A leucine on the last turn of a helix, just ahead of a short leucine-proline loop, is the landmark of this site on a periplasmic heavy metal sensor from Prevotellaceae. The binder is a nanobody. Every structure and effect described here is a model's prediction, and none has been checked at the bench.

Target: MKKSLLTLLFAFAAISMVAHPPHKFDPEQFQAELEKFITAEVSLSQAESAAFFPVYRELRKKQRNIFKQIKHYKHVNPTDNKAAAEAIKQQDKLELEMKELLKDYHNKFMTLLPATTVFQILKAEDKFHRQLFKGKK

Starting nanobody: QLQLVESGGGLVQAGGSLRLSCTASGRANSMGWFRQGPGKEREFVALILVSFGDTYYADSVKGRFTISRDNAKNTLYLQMNSLKSEDTAVYYCAAIRVFQALRRYVFYWGKGTRVTVSS

Structure prediction before any mutation:
């Protein structure tokens, strides 16, 4: 679960060694496919989908923004110790922000849906990314 | 049952403004506005999470519409500015109550208020 959740975060936010096509990733199309998959997998009603997905999209927009900043530090190649230490500190800060963001939004989801439904949504996300890695085509 | 009563709909010229109101008879976890245009399915417009205060908008209304709530009056508002012909619809107040112990949620709908935007 921990490894699958981390892979989901990075793959969804466009970083994993296996999680995404490097040169043709379209975040809006990926989001649309993920939402369709979640809806079908969890059997969300039209009313559930209409209330949930606006909040879910805002989470994903915020995740992509934090991930862009994390990706920046992944591609920095500092040669002096001060620059390297600063890059490490900034990356760790961003990863903590990502976890706090998820915690906050999971609580918000539970004001829209029962916790059991929210949990099923999280499992569907994980399943979607596992299927991408296995090359389900 | 939670009752929702909308008001404030009417005829307005393009570029104009309207404010919709919705009074709720009881508590909800979140409240929002949906709309149904001619020949279209009901669509999301705006949402407020009552205890968190967070607001969410459909892309088509961002920057033009503002959702707000008066806790004391248990009244939800939608301020609609810079109205366009495509905003013509019946606007429905909605409320969600989540019963975590029962693993249920209930969606409550108002009867709707018509907004017509003329060019």

Numbering runs sequentially along each chain, with no antibody scheme, and residues belong to the nanobody unless marked as the target's. Each step is compared with the reference, meaning the best design so far. Initially that is the starting nanobody, which the model cannot place reliably on the target.

Step 1 is R103S, trading a long, charged CDR3 arginine with no assignable contacts for a small polar residue. Predicted affinity falls. The complex remains uncertain, so there is no structural explanation.

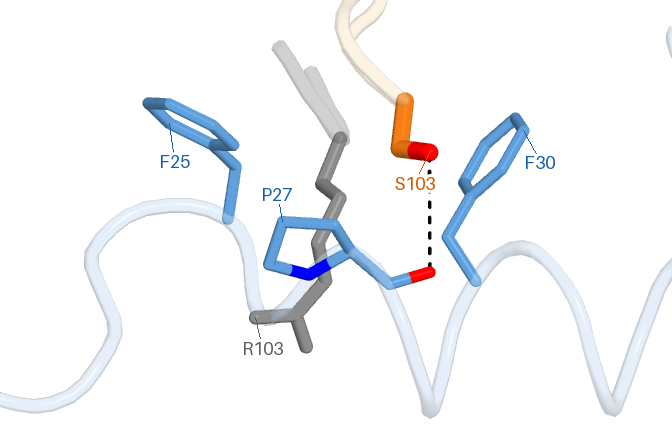
R103S near target F25, P27 and F30, with the old binder laid onto the new pose (old side chain gray, new orange, target residues blue). Each close-up shows one of several predicted models, with close polar atoms joined by dashes; the discussion ignores those that don't recur across predictions.

Step 2, D54P, puts a rigid proline in place of a CDR2 aspartate whose partners are likewise undefined. The variant underperforms in silico and has no dependable pose. Either the lost charge or the constrained backbone could be responsible.

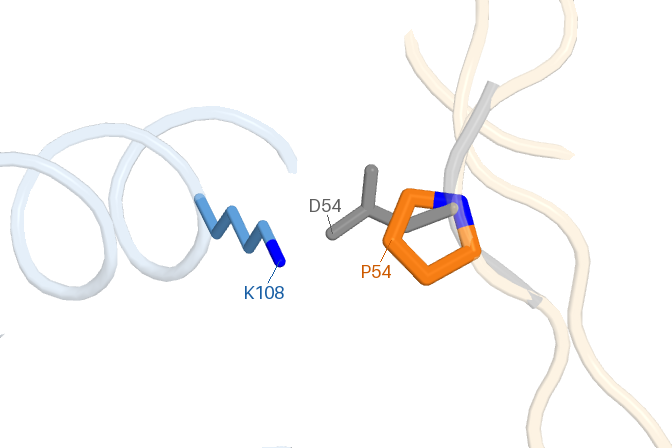
D54P beside target K108.

Step 3 tries D54Q on the same aspartate, keeping the position polar but making it neutral and longer. Computed binding goes down, with the placement still unresolved. Both replacements remove a negative charge, which hints that it is useful.

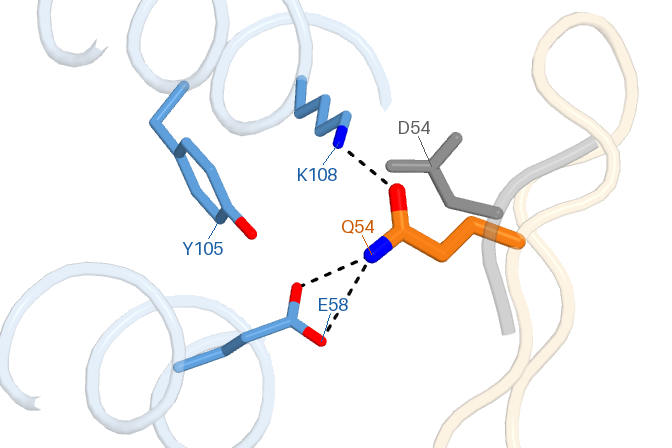
D54Q with target E58, Y105 and K108.

Step 4 combines D54G and R103S, removing both charged side chains. By the model, this design is less likely to bind. That agrees with the single swaps, though there are still no trustworthy contacts to interpret.

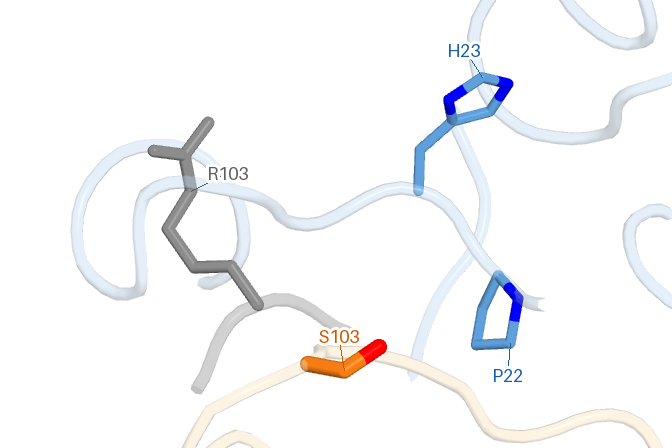
R103S near target P22 and H23, with the old binder laid onto the new pose.

Step 5 makes V98A and R103G, shrinking two CDR3 residues that have no defined partners. Predicted affinity rises, and both swaps enter the reference. The nanobody now has a definite pose, although A98 makes no consistent contact and G103 only grazes target P114. Less bulk or a more flexible backbone may let the loop settle, but neither swap can be credited alone.

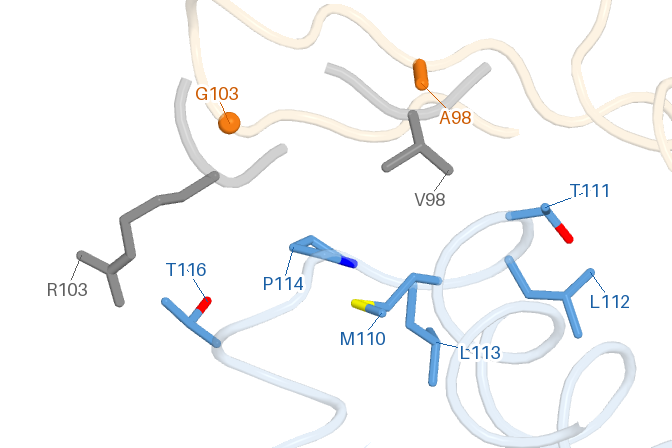
V98A and R103G by target M110 through P114.

Step 6 pairs I96A with G103R, shortening a CDR3 isoleucine that rests on target L112 and restoring arginine beside target P114. Computed binding goes down sharply, and the model loses the pose. Lost hydrophobic packing and a crowded loop are both plausible causes.

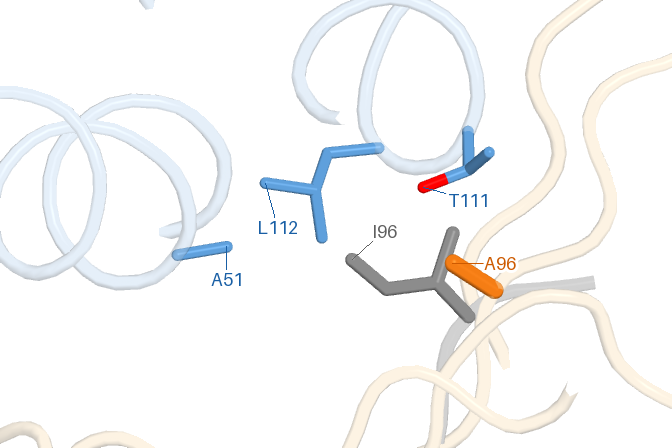
I96A with target A51, T111 and L112.

Step 7 enlarges two side chains with S30F and Y56W. S30, in CDR1, brushes target T111 and L112, while Y56, just past CDR2, lies against target V55, E58 and Y105. The design is much less likely to bind, by the model, and no clear complex forms. Either new ring could be too large for its space.

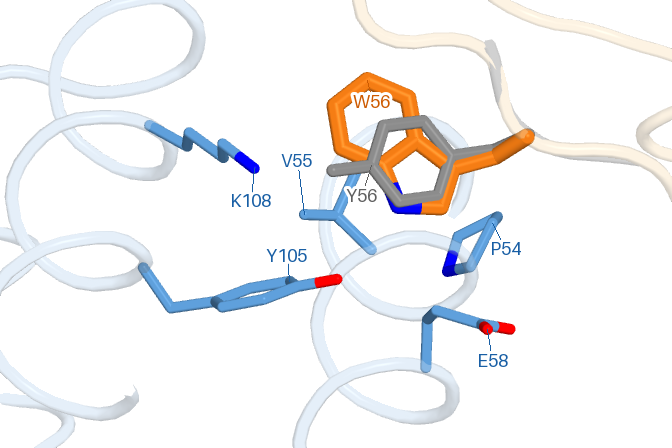
Y56W laid onto the earlier design's pose, near target V55, E58 and Y105.

Step 8 changes that serine alone, with S30I placing a branched hydrophobic group next to target T111 and L112. Predicted affinity decreases steeply, and the placement becomes unreliable. A nearby leucine might seem to invite a greasy partner, but position 30 probably lacks the room.

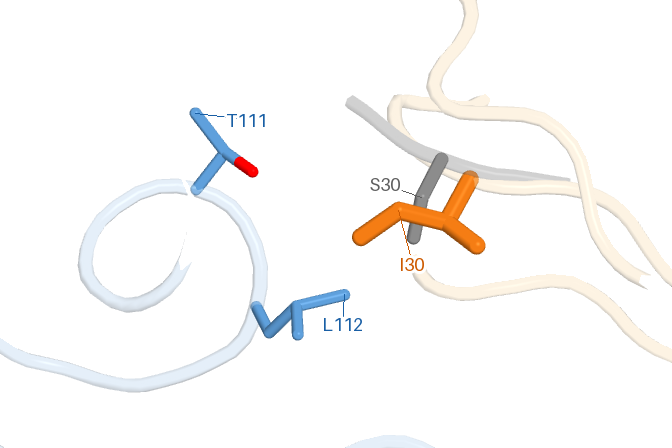
S30I beside target T111 and L112.

Step 9 is Y105T in CDR3. The nanobody's tyrosine hydrogen-bonds to the backbone of target M110 and lies across target T111, L112, L113 and P114. Predicted affinity rises substantially, and T105 joins the reference. The threonine bonds to the backbone of target L112, and new packing appears elsewhere: N29 on target T111, A98 on target L113 and Q100 on target P114. The likely reading is that the big ring, despite its own contacts, holds its neighbors away from the target.

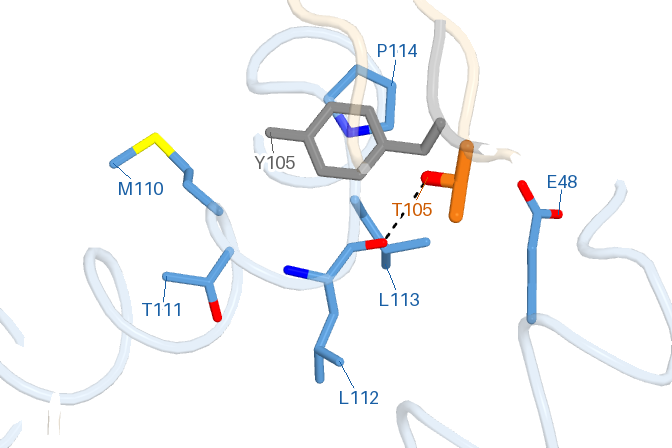
Y105T with target E48 and M110 through P114.

Step 10, F52D, replaces a CDR2 ring that leans on target N107, K108 and T111 with a short acid. It underperforms the reference in silico. D52 forms a salt bridge with target K108, but the ring's packing is gone, as is that of L47 on target L112 and D54 on target K108. An extra charge pair apparently does not repay the lost surface contact.

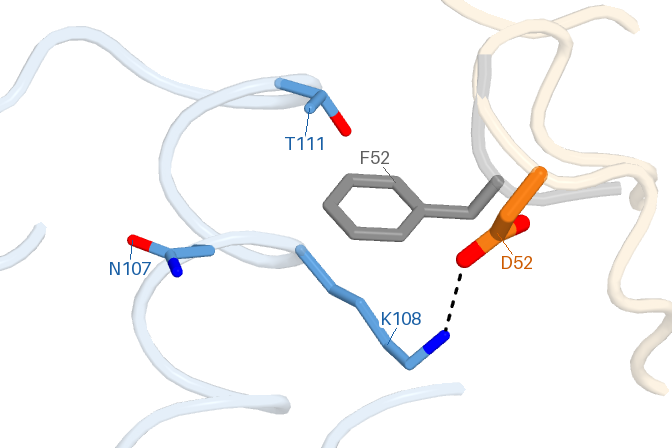
F52D with target N107, K108 and T111.

Step 11 is Y56A, removing the ring that now sits on target V55 and E58. Computed binding goes down. Alanine touches target P54 and E58 but no longer reaches target V55, so it probably covers this helix less fully.

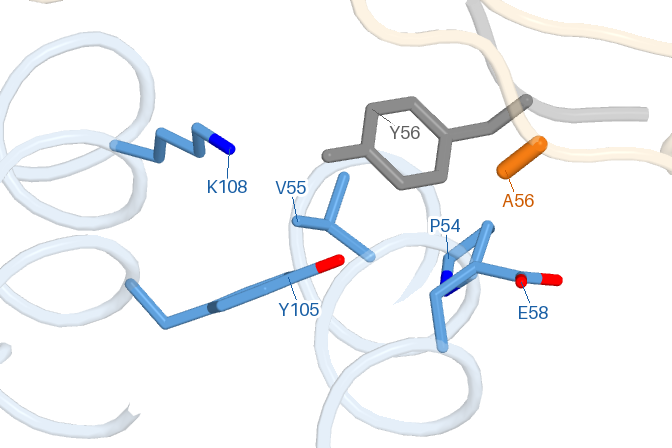
Y56A near target P54, V55 and E58.

Step 12 brings A98V and Q100E. A98 nestles against target L113, while Q100 rests on target P114 and hydrogen-bonds to the backbone of target M110 and A115. Predicted affinity falls a long way, leaving no reliable pose. Glutamate cannot donate hydrogen bonds to backbone carbonyls as glutamine can, and valine may crowd the loop, but the two effects cannot be separated here.

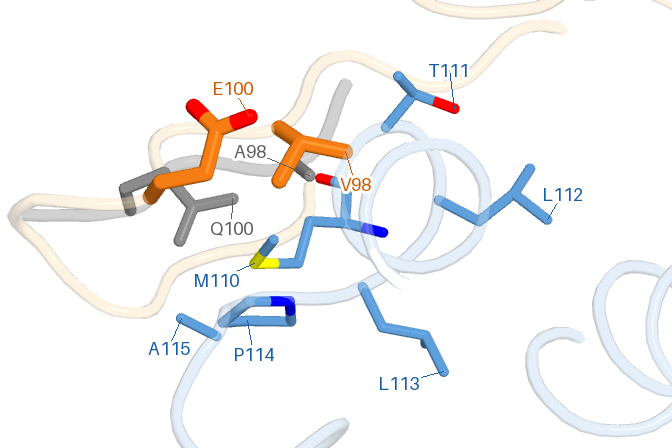
Q100E and A98V laid onto the earlier design's pose, by target M110 through A115.

Step 13 makes A98S and T105N, altering the alanine on target L113 and the threonine bonded to the backbone of target L112. The model rates this variant less likely to bind. N105 keeps that bond and reaches target P114, while S98 exchanges its packing for a hydrogen bond to the backbone of target M110. The contacts alone do not explain the drop, though burying more polar groups may carry a cost.

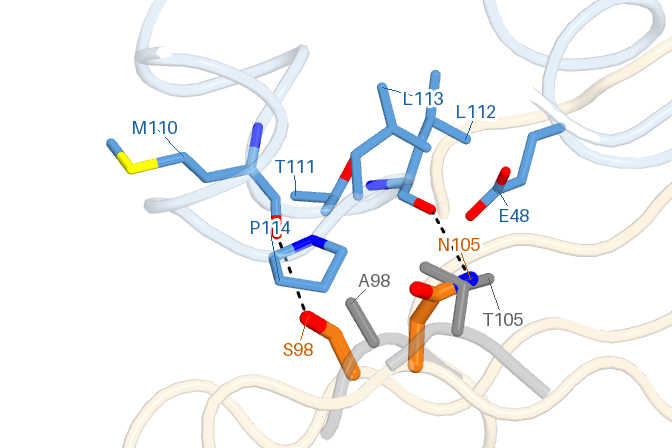
A98S and T105N with target M110, L112, L113 and P114.

Step 14, L47F, puts an aromatic ring where a framework leucine meets target L112. Predicted affinity decreases markedly. Phenylalanine still touches the same residue, so the likely difficulty is shape, with a broad, flat ring fitting poorly in a leucine-sized space.

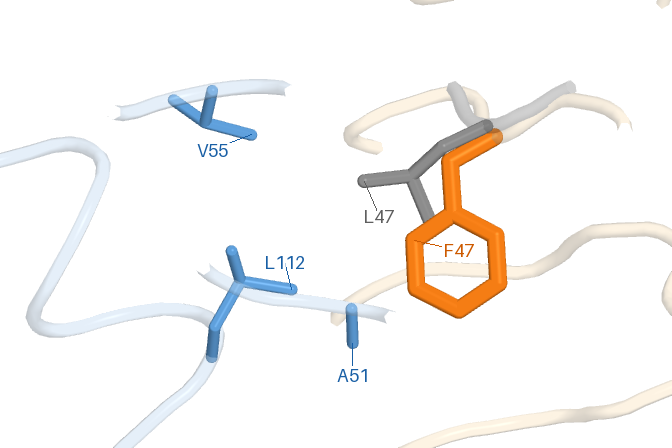
L47F with target A51, V55 and L112.

Step 15 combines N29Q and Q100V. N29 sits against target T111, and Q100 grips the target backbone on either side of the loop. The pair underperforms in silico. Q29 retains its contact, but V100 has no lasting partner. A98 also leaves target L113, and T105 gives up its backbone bond to lie on target L113 and P114. This suggests that losing the amide at 100 unsettles CDR3, although N29Q may contribute.

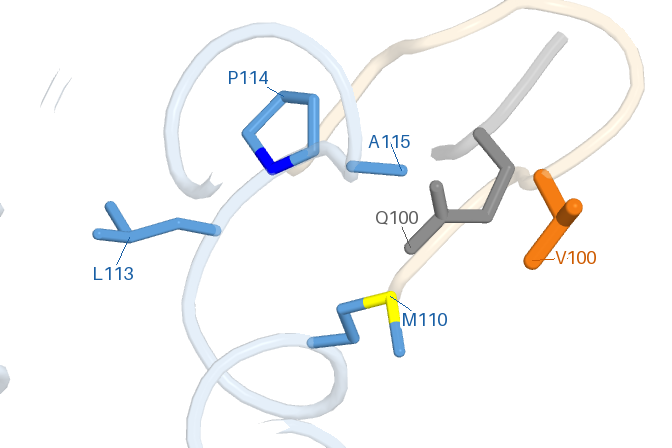
Q100V with target M110, L113, P114 and A115.

Step 16 introduces two glutamates, D54E and F107E. D54 lies against target K108 and forms a salt bridge with it, while F107, late in CDR3, covers target A47, E48 and A51. Computed binding goes down heavily, and the pose becomes uncertain. Replacing a ring with an acid beside target E48 could both remove packing and add repulsion, and the longer acid at 54 may misalign the salt bridge.

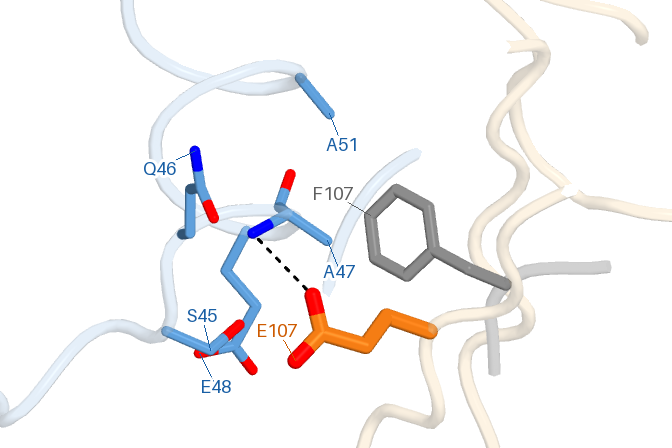
F107E near target A47, E48 and A51.

Step 17 is S30A, taking the hydroxyl off a serine that just skims target L112. Predicted affinity increases, and the swap is kept. Alanine touches that leucine just as lightly, and F52 loses contact with target T111, so the contacts do not account for the gain. Taken with the isoleucine and phenylalanine variants, it suggests a tight spot that welcomes a nonpolar side chain only if it is small.

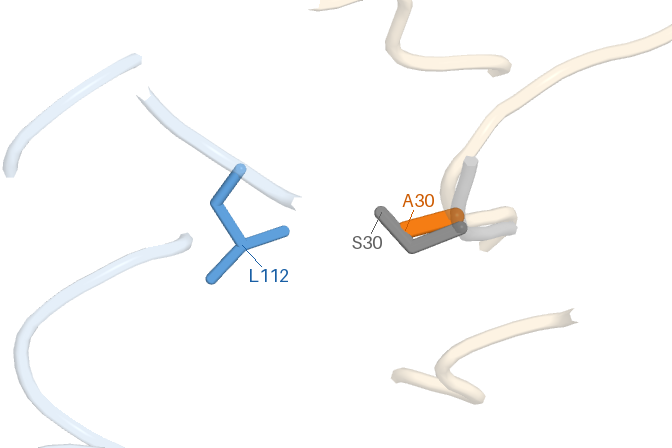
S30A beside target L112.

The best design overall carries S30A, V98A, R103G and Y105T. It far outperforms the start in silico and has a confidently modelled interface.

Final nanobody: QLQLVESGGGLVQAGGSLRLSCTASGRANAMGWFRQGPGKEREFVALILVSFGDTYYADSVKGRFTISRDNAKNTLYLQMNSLKSEDTAVYYCAAIRAFQALGRTVFYWGKGTRVTVSS

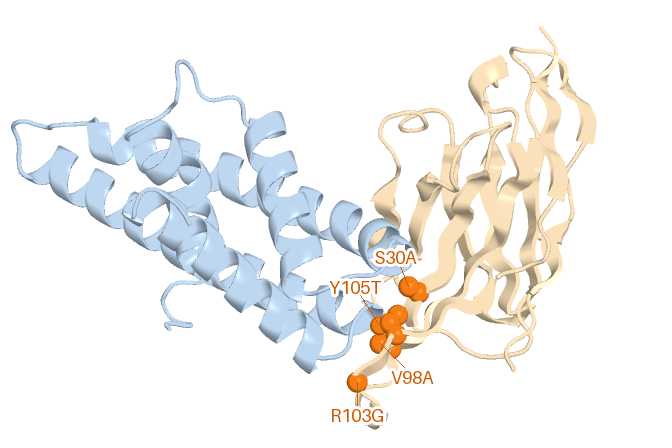
The final complex, with the target pale blue, the nanobody pale orange and side chains that differ from the start as orange spheres.

The predictions favor a binder that surrounds target L112 with closely fitted aliphatic side chains, here L47, L49, I96 and A98. They also favor neutral hydrogen-bonding groups for the target backbone at this helix end and loop: Q100 reaches target M110, L113 and A115, and T105 reaches target L112.

Around that center, aromatic rings cover the helices, with F52 on target N107 and K108, Y56 on target P54, V55 and E58, and F107 on target A47, E48 and A51. D54 supplies a short acid for target K108. The framework adds contacts that no swap probes: F34 on target A50, F44 on target P54, a hydrogen bond from E41 to target Q46, and a salt bridge from K62 to target E58.

The model prefers small residues at 30 and 105, and alanine at 98 together with glycine at 103. On these predictions, avoid extra bulk at 30 or 47, stripping the rings from 52 or 56, and a tyrosine at 105. With less certainty, since those swaps come in pairs, also avoid trimming I96, replacing the amide of Q100 or putting an acid at 107.